Changing a nanobody against a bacterial nuclear transport factor 2 family protein

Target, a bacterial nuclear transport factor 2 family protein: MGGSYTMAFQDKTNELPSTIEAEQELRRINERWVAAVIGGDTATLDQLMADDCIFTYVLEGDDKTQFIRDIEAGDLKVDDLKRDNVEVRIYGSTGVLIALDTADWKYKGHYIKGHYRSMHVYSERDGIWQIVAIQSSPISMK

Starting nanobody: QVQLVESGGGLVQAEGSLRLSCLVSGDGFDRYTLGWYRQAPGKQREFVARITTNGRLSYADSVRGRFTISKDNSKKTLYLQMGSLQPEDTAVYYCRLARRKVYWGQGTQVTVSS

This is the structural model for those sequences.
């Protein structure tokens, strides 16, 4: 907590330090998520992603449960994920991260290289931010 | 369609034990993250414990070491073993299943007398 904004806060405007803290937390979660995805660290992924998280990474894979299961089975492997142009926006207890991704990954034996516009949606529940939705759309890097 | 029925609540003296059960009807029990939540009078519903599809466990700090979550996939039943109960554990306890959709039980009352 920065603390430099302690004087005379307005009720709704007193969210500036908490908005800064929330943005920092989403960026920390994002960095941990990227590292955990590359490392296949499903214990960390379980912590960072809500139990009801929606994540359609392939046609048959559309939630956290299948995502973790595919990683543990070796059916999904992310060899590298470079995330650029990260933007974060806070809307109260909801946060949105968007980024430009370059990914090398493999699904059920099929090696895939691609560029994506990715969005993570976060929700703060009981004082804890978690990822509640992920979507990535293929893009042309021209 | 998924339905959840909690049981095992009741009145117990402080330092006592109870075991809650949540029977799940419908397919796919083994594909949900399962959890227990509780709501004391005048308070918001709070997390108690959860178990993931691959067996990872999480507990609220207030119950760690006293409560144990477990499940039996063949019986489609989620359990909460509650030990060293205190009056502050008095609440309605709800089971929760989560994947794309979230399902809640109707709750079972636990009352811990001092």
């Amino acid at each position: 907590m920065g603390g430099s904004y302690t004087m005379a806060f307005q009720d709704k405007t007193n969210e500036l330090p908490s908005t800064i803290e929330a943005e920092q937390e989403l960026r920390r979660i994002n960095e941990r998520w990227v590292a955990a995805v590359i490392g296949g660290d499903t214990a960390t992924l379980d912590q960072l992603m809500a139990d009801d998280c929606i994540f359609t990474y392939v046609l048959e894979g559309d939630d956290k449960t299948q995502f973790i299961r595919d990683i543990e089975a070796g059916d999904l492997k992310v060899d590298d994920l470079k995330r650029d142009n990260v933007e974060v926006r806070i809307y109260g207890s909801t946060g949105v991260l968007i980024a430009l991704d370059t990914a090398d990954w493999k699904y059920k034996g099929h090696y895939i290289k691609g560029h994506y516009r990715s969005m993570h949606v976060y929700s703060e529940r009981d004082g804890i931010w978690q990822i509640v939705a992920i979507q990535s759309s293929p893009i042309s890097m021209k | 369609q998924v339905q959840l029925v909690e049981s095992g609540g009741g009145l117990v003296q402080a330092e006592g034990s109870l075991r809650l059960s949540c029977l799940v009807s419908g397919d796919g029990f083994d594909r949900y993250t399962l959890g227990w939540y509780r709501q004391a009078p005048g308070k918001q519903r709070e997390f108690v414990a959860r178990i993931t599809t691959n067996g990872r466990l999480s507990y609220a700090d207030s119950v760690r070491g006293r409560f144990t979550i477990s499940k039996d996939n063949s019986k489609k039943t989620l359990y909460l073993q509650m030990g060293s109960l205190q009056p502050e554990d008095t609440a309605v306890y709800y089971c929760r299943l989560a994947r794309r959709k979230v399902y809640w039980g109707q709750g079972t009352q636990v009352t811990v007398s001092s």

The site on the target includes Thr42, Ala43, Asp46, Lys64, Thr65, Arg69 and Glu72 in helices, Ile54 and Arg125 in strands, and Asp51, Asp52, Asp62 and Asp63 in loops. The nanobody meets this largely acidic surface with its three binding loops, CDR1, CDR2 and CDR3. Numbering is sequential along each chain and follows no antibody scheme.

All structures and outcomes here come from computation, not from experiment. Each variant is made from the baseline, the best design so far, and compared with it. The first baseline is the starting nanobody.

1. What does T52K in CDR2 do? Prediction: A large loss. The binder's Thr52 only grazes target Asp46, and with lysine there the nanobody has no reliable modelled position. A positive charge near an aspartate looks attractive, but the long side chain may not fit.

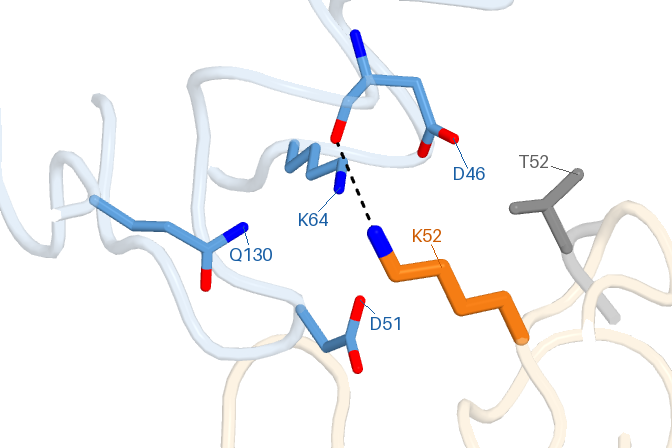
T52K near target Asp46, Asp51, Lys64 and Gln130, with the old side chain gray, the new one orange and target residues blue. In every panel, a dashed line is a polar contact in that particular model; the text goes by what most predictions agree on, which may be fewer bonds.

2. How does N54G in CDR2 fare? Prediction: Essentially no difference, and the baseline stays. The binder's Asn54 hydrogen-bonds to target Glu72, whereas glycine, with no side chain, makes no lasting contact. That bond appears to contribute little.

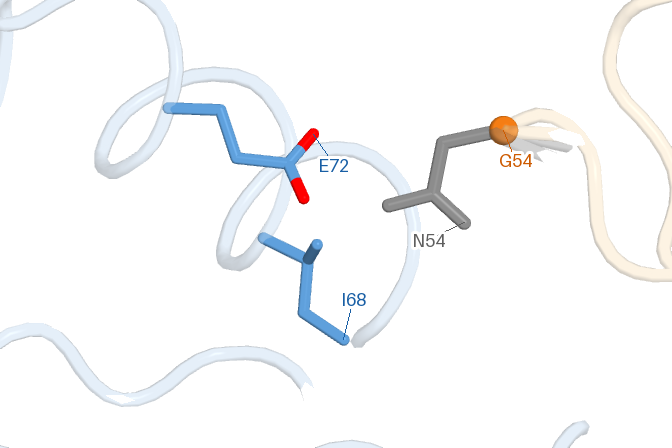
N54G beside target Ile68 and Glu72.

3. What follows from A98D in CDR3? Prediction: The loss is large. The binder's Ala98 rests against target Asp51, and the variant cannot be placed with confidence. Aspartate probably brings both repulsion and crowding to a spot that suits a methyl group.

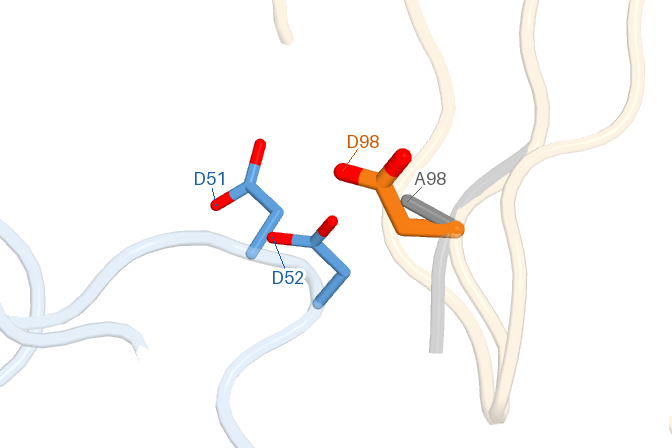
A98D laid onto the baseline's pose, with target Asp51 and Asp52.

4. What happens with R31S in CDR1 and N54S in CDR2? Prediction: A gain, and both changes enter the baseline. The binder's Arg31 lies against target Arg69, positive beside positive, while its replacement, Ser31, hydrogen-bonds through its backbone to target Thr65. The binder's Ser54 keeps the bond to target Glu72. Relief of repulsion is a plausible cause, although neither change is tested alone and binder Arg99 now sits near target Arg69.

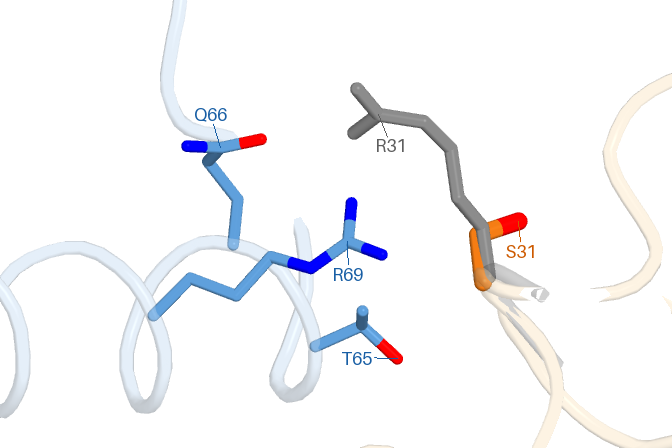
R31S with target Thr65, Gln66 and Arg69.

5. How do R56P in CDR2 and R100I in CDR3 compare with the baseline? Prediction: They bring a large loss. The binder's Arg56 hydrogen-bonds to target Thr42, touches Ala43 and forms a salt bridge with Glu72. Its Arg100 lies against target Asp62 and Asp63, pairing with the former's charge. Neither replacement can form a salt bridge, which may explain why no dependable complex emerges.

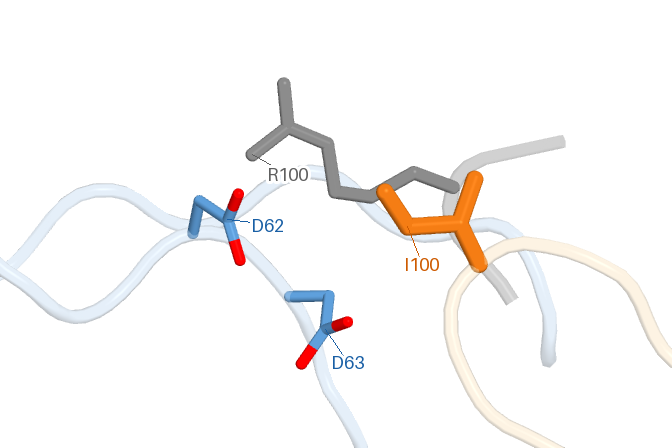
R100I beside target Asp62 and Asp63.

6. What comes of S54E in CDR2 with R99K and R100L in CDR3? Prediction: A large loss. In the baseline, binder Ser54 bonds to target Glu72, and binder Arg99 and Arg100 form salt bridges with target Asp63 and Asp62, respectively. The variant's placement is uncertain. Lysine keeps its position positive, but leucine removes a charge and glutamate may repel target Glu72. Their separate effects are unknown.

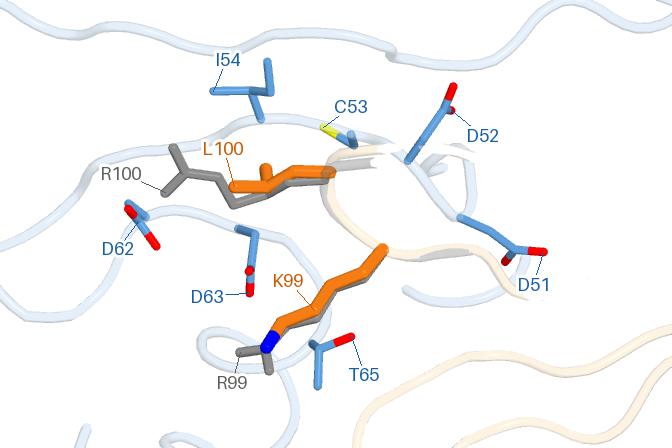
R99K and R100L laid onto the baseline's pose, with target Asp51, Asp52, Ile54, Asp62, Asp63 and Thr65.

7. What is the effect of S31K in CDR1 plus S54R in CDR2? Prediction: Together they cause a large loss. The two binder serines hydrogen-bond to target Thr65 and Glu72, and their replacements leave no trustworthy arrangement. Lysine may revive the repulsion with target Arg69, and arginine may be too long despite the nearby acid.

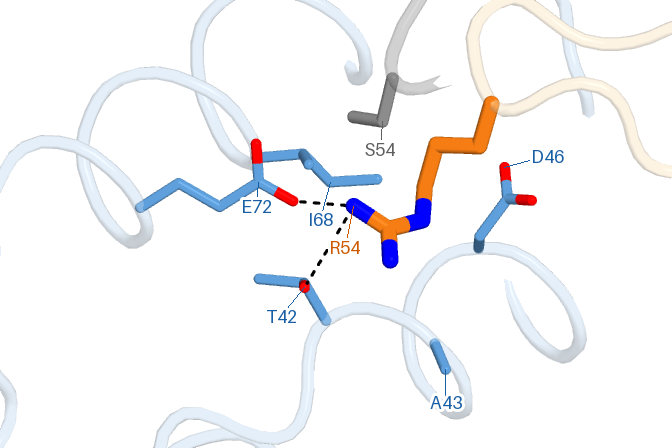
S54R with target Thr42, Ala43, Asp46, Ile68 and Glu72.

8. Where do R50G and R56W in CDR2, with R99Q in CDR3, leave the design? Prediction: With a large loss. The binder gives up salt bridges from Arg50 to target Asp46 and Asp51, from Arg56 to target Glu72, and from Arg99 to target Asp63. No convincing fit remains, plausibly because three neutral residues cannot replace so much charge pairing.

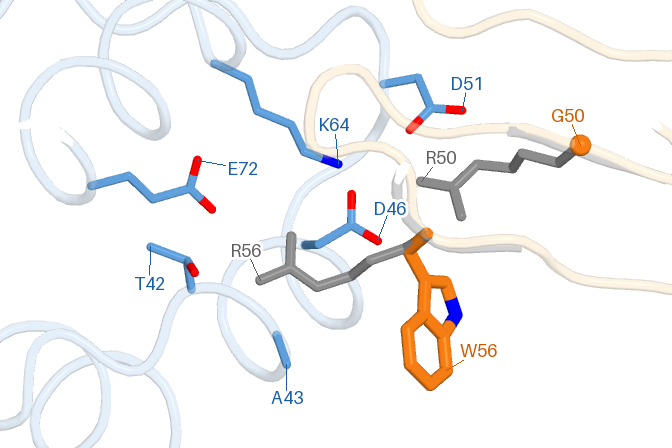
R56W and R50G laid onto the baseline's pose, with target Thr42, Ala43, Asp46, Asp51, Lys64 and Glu72.

9. What do T53I and S54P in CDR2 do alongside A98R in CDR3? Prediction: A large loss results. In the baseline, binder Thr53 brushes target Thr65, binder Ser54 bonds to target Glu72, and binder Ala98 meets target Asp51. The variant's contacts cannot be assigned reliably. Proline could distort CDR2, or arginine could overfill the alanine's space despite its complementary charge.

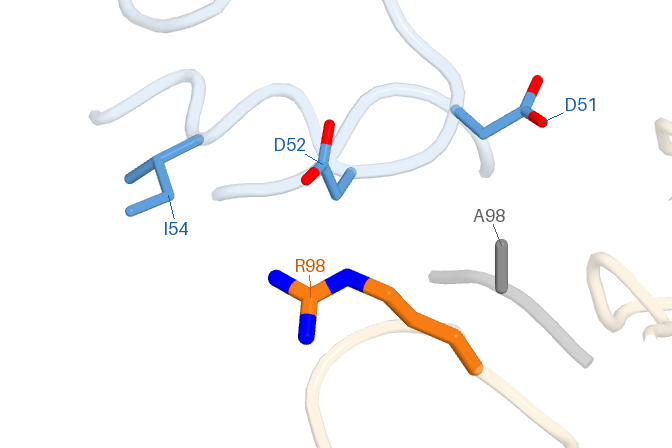
A98R near target Asp51, Asp52 and Ile54.

10. How does T33V in CDR1 with K101R in CDR3 turn out? Prediction: About level, so neither change is kept. At binder position 33, valine sits against target Asp51 as the similarly shaped threonine does, suggesting that the hydroxyl is dispensable. At binder position 101, neither side chain holds a steady contact with the target.

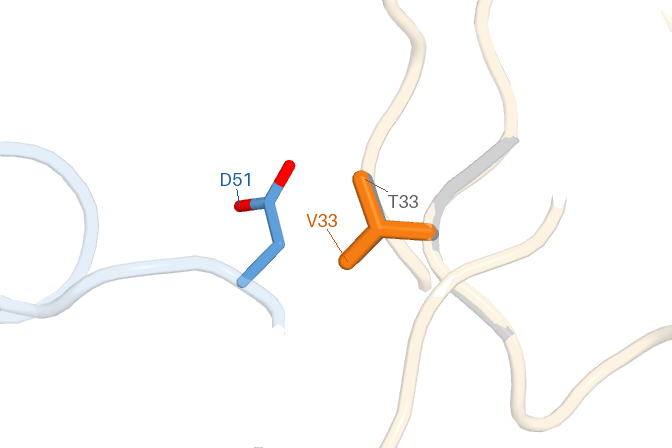
T33V beside target Asp51.

11. What about T53P and S54N in CDR2 with A98Y in CDR3? Prediction: This is a large loss. The replaced residues meet target Thr65, Glu72 and Asp51, respectively, the first only faintly, and the variant finds no clear position. Asparagine already occupies binder position 54 in the starting design, so suspicion falls more on the rigid proline or the bulky tyrosine.

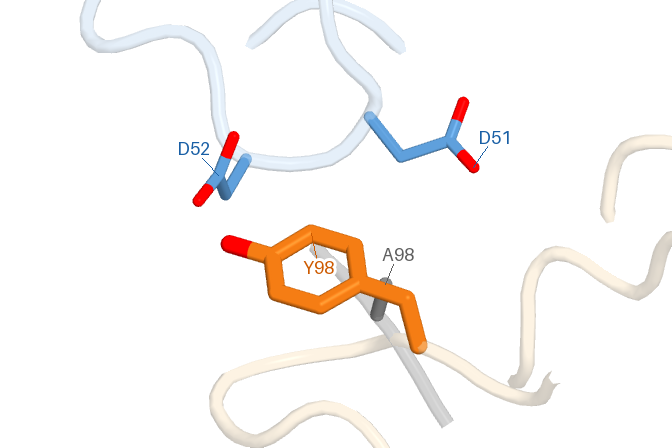
A98Y with target Asp51 and Asp52.

12. What does K101R in CDR3 do alone? Prediction: Neither gain nor loss to speak of, and the baseline stands. The change preserves the positive charge, and neither residue engages the target consistently.

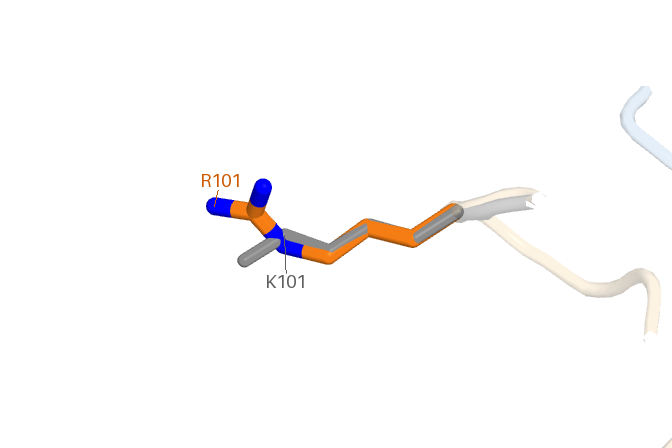
K101R, with no target residue close enough to be drawn.

13. How does the design respond to S54Q and R56P in CDR2 with R99N in CDR3? Prediction: It suffers a large loss. In the baseline, binder Ser54 and Arg56 both engage target Glu72, while binder Arg99 pairs with target Asp63 and lies against Thr65. The variant has no well-defined placement. Removing two arginines again seems a likely cause, though proline may also bend the loop.

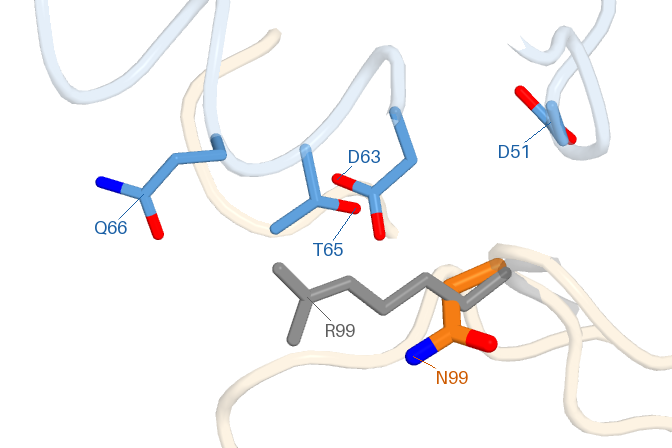
R99N laid onto the baseline's pose, with target Asp51, Asp63, Thr65 and Gln66.

14. What results from V102L in CDR3? Prediction: There is a gain, and Leu102 joins the baseline. Both valine and leucine lie against target Asp52, and the longer leucine may fill the space better. The contacts alone do not explain the gain, particularly as binder Arg100 loses its packing against target Asp62.

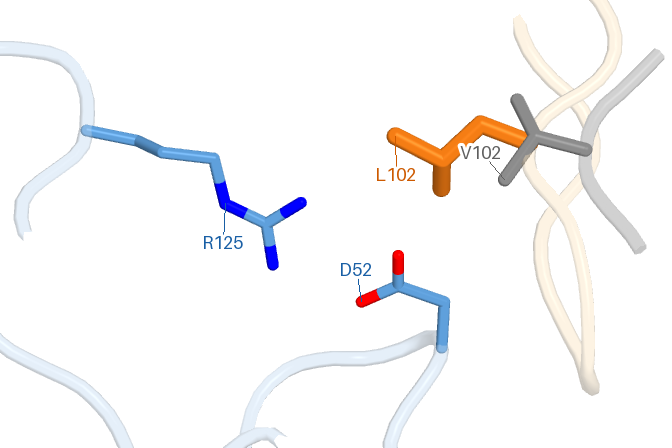
V102L near target Asp52 and Arg125.

15. What happens when T33V in CDR1, T52S in CDR2 and K101R in CDR3 are combined? Prediction: A gain, and all three are carried forward. As before, binder position 33 rests on target Asp51, while positions 52 and 101 only skim target Asp46 and Asp52. The differences lie nearby: binder Thr53 settles against target Thr65, and the hydrogen bonds from binder Ser31 and Ser54 to target Thr65 and Glu72 reappear. The smaller Ser52 may let the binder's loops seat better, since the other two changes are neutral in variant 10. That comparison lacks V102L, however, so T52S is not isolated.

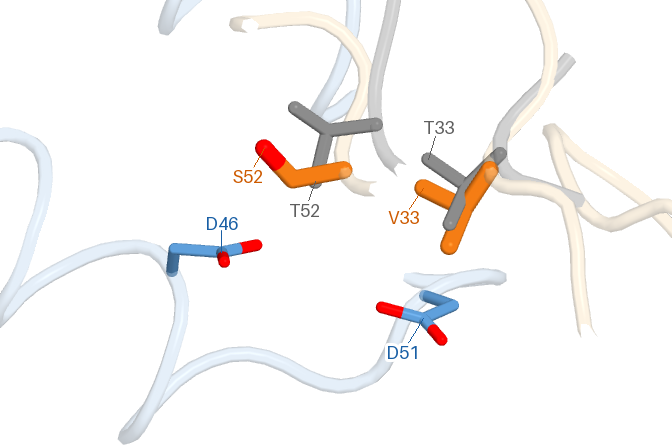
T33V and T52S with target Asp46 and Asp51.

16. How do R100S and L102Y in CDR3 fare? Prediction: The pair gives a large loss. The binder's Arg100 touches target Ile54 and Asp63 and holds Asp62 by a salt bridge and a hydrogen bond to its backbone. Serine offers only a hydrogen bond to target Asp63. Tyrosine keeps leucine's contact with target Asp52, reaches Asp51, and hydrogen-bonds to Asp52 and Arg125, while binder Asp30 gains a salt bridge to target Arg69. The missing arginine, the ring's bulk or both apparently outweigh these additions.

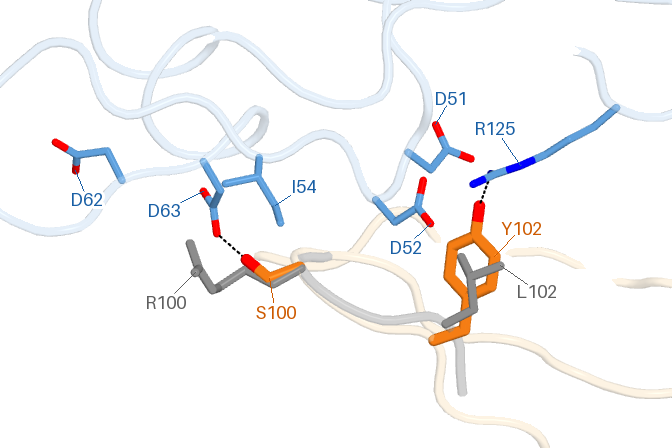
R100S and L102Y with target Asp51, Asp52, Ile54, Asp62, Asp63 and Arg125.

17. What is the outcome of S52K in CDR2? Prediction: A large loss. The binder's Ser52 makes only glancing contact with target Asp46, yet lysine leaves the complex poorly defined, as in variant 1. Both results suggest that this position has room only for a small side chain.

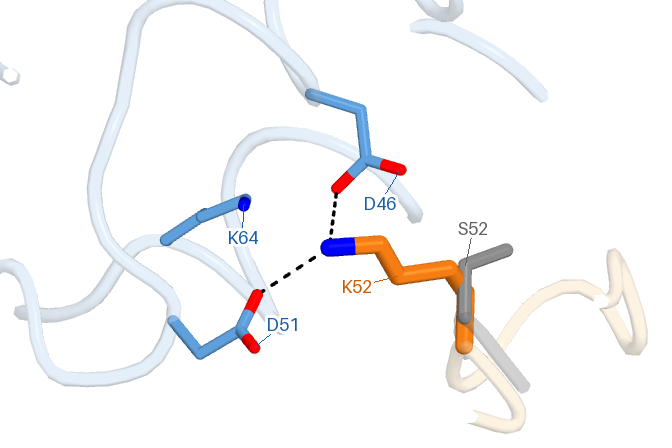
S52K near target Asp46, Asp51 and Lys64.

18. What does L102W in CDR3 bring? Prediction: The variant shows a large loss. Tryptophan lies against target Asp52 as leucine does. The binder's Asp30 gains a salt bridge to target Arg69, and its Arg50 gains packing against target Asp51, but its Ala98 loses contact with that aspartate. The large ring may shift how the nanobody sits, so added contacts need not mean a better fit.

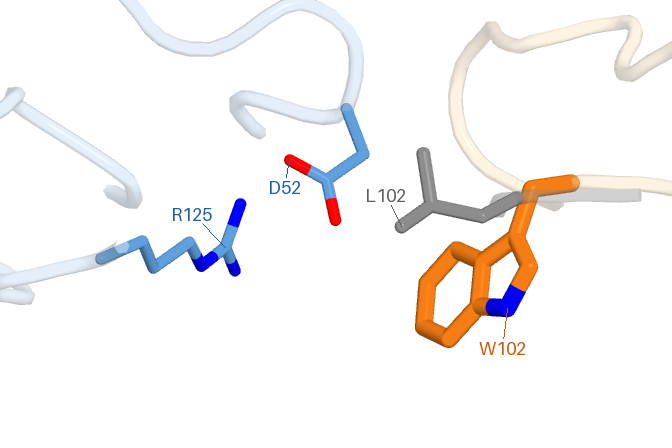
L102W beside target Asp52 and Arg125.

The best design overall is variant 15, which carries R31S, T33V, T52S, N54S, K101R and V102L. It shows a large predicted gain over the start, and its interface is modelled with confidence.

Final nanobody: QVQLVESGGGLVQAEGSLRLSCLVSGDGFDSYVLGWYRQAPGKQREFVARISTSGRLSYADSVRGRFTISKDNSKKTLYLQMGSLQPEDTAVYYCRLARRRLYWGQGTQVTVSS

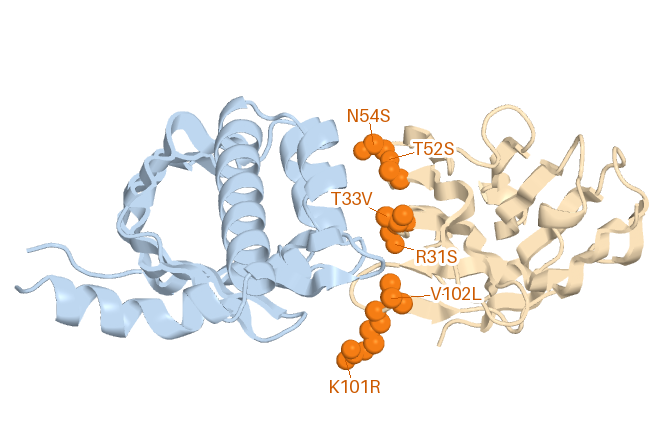
The whole final complex, with the target pale blue, the binder pale orange and side chains that differ from the start as orange spheres.

The predictions favor a binder that meets this target's acids with well-placed arginines. Binder Arg50 pairs with target Asp46 and Asp51, Arg56 with target Glu72, Arg96 with target Asp51, Arg99 with target Asp63, and Arg100 with target Asp62. Every variant that replaces any of them shows a large predicted loss, though none is replaced alone and Arg96 is never changed.

Around these, the predictions favor compact binder residues: serine at 31, 52 and 54, threonine at 53, valine or threonine at 33, and alanine at 98. Position 54 also tolerates glycine, and 101 takes lysine or arginine. At 102, the medium-sized leucine does better than either valine or tryptophan.

The binder changes to avoid are lysine at 52, aspartate at 98 and tryptophan at 102. Combined changes also cast doubt, less directly, on proline in CDR2, bulk at 98, and a positive charge at 31 beside target Arg69. Even on this acidic surface, positive charge appears useful only where the side chain has room and a suitable partner.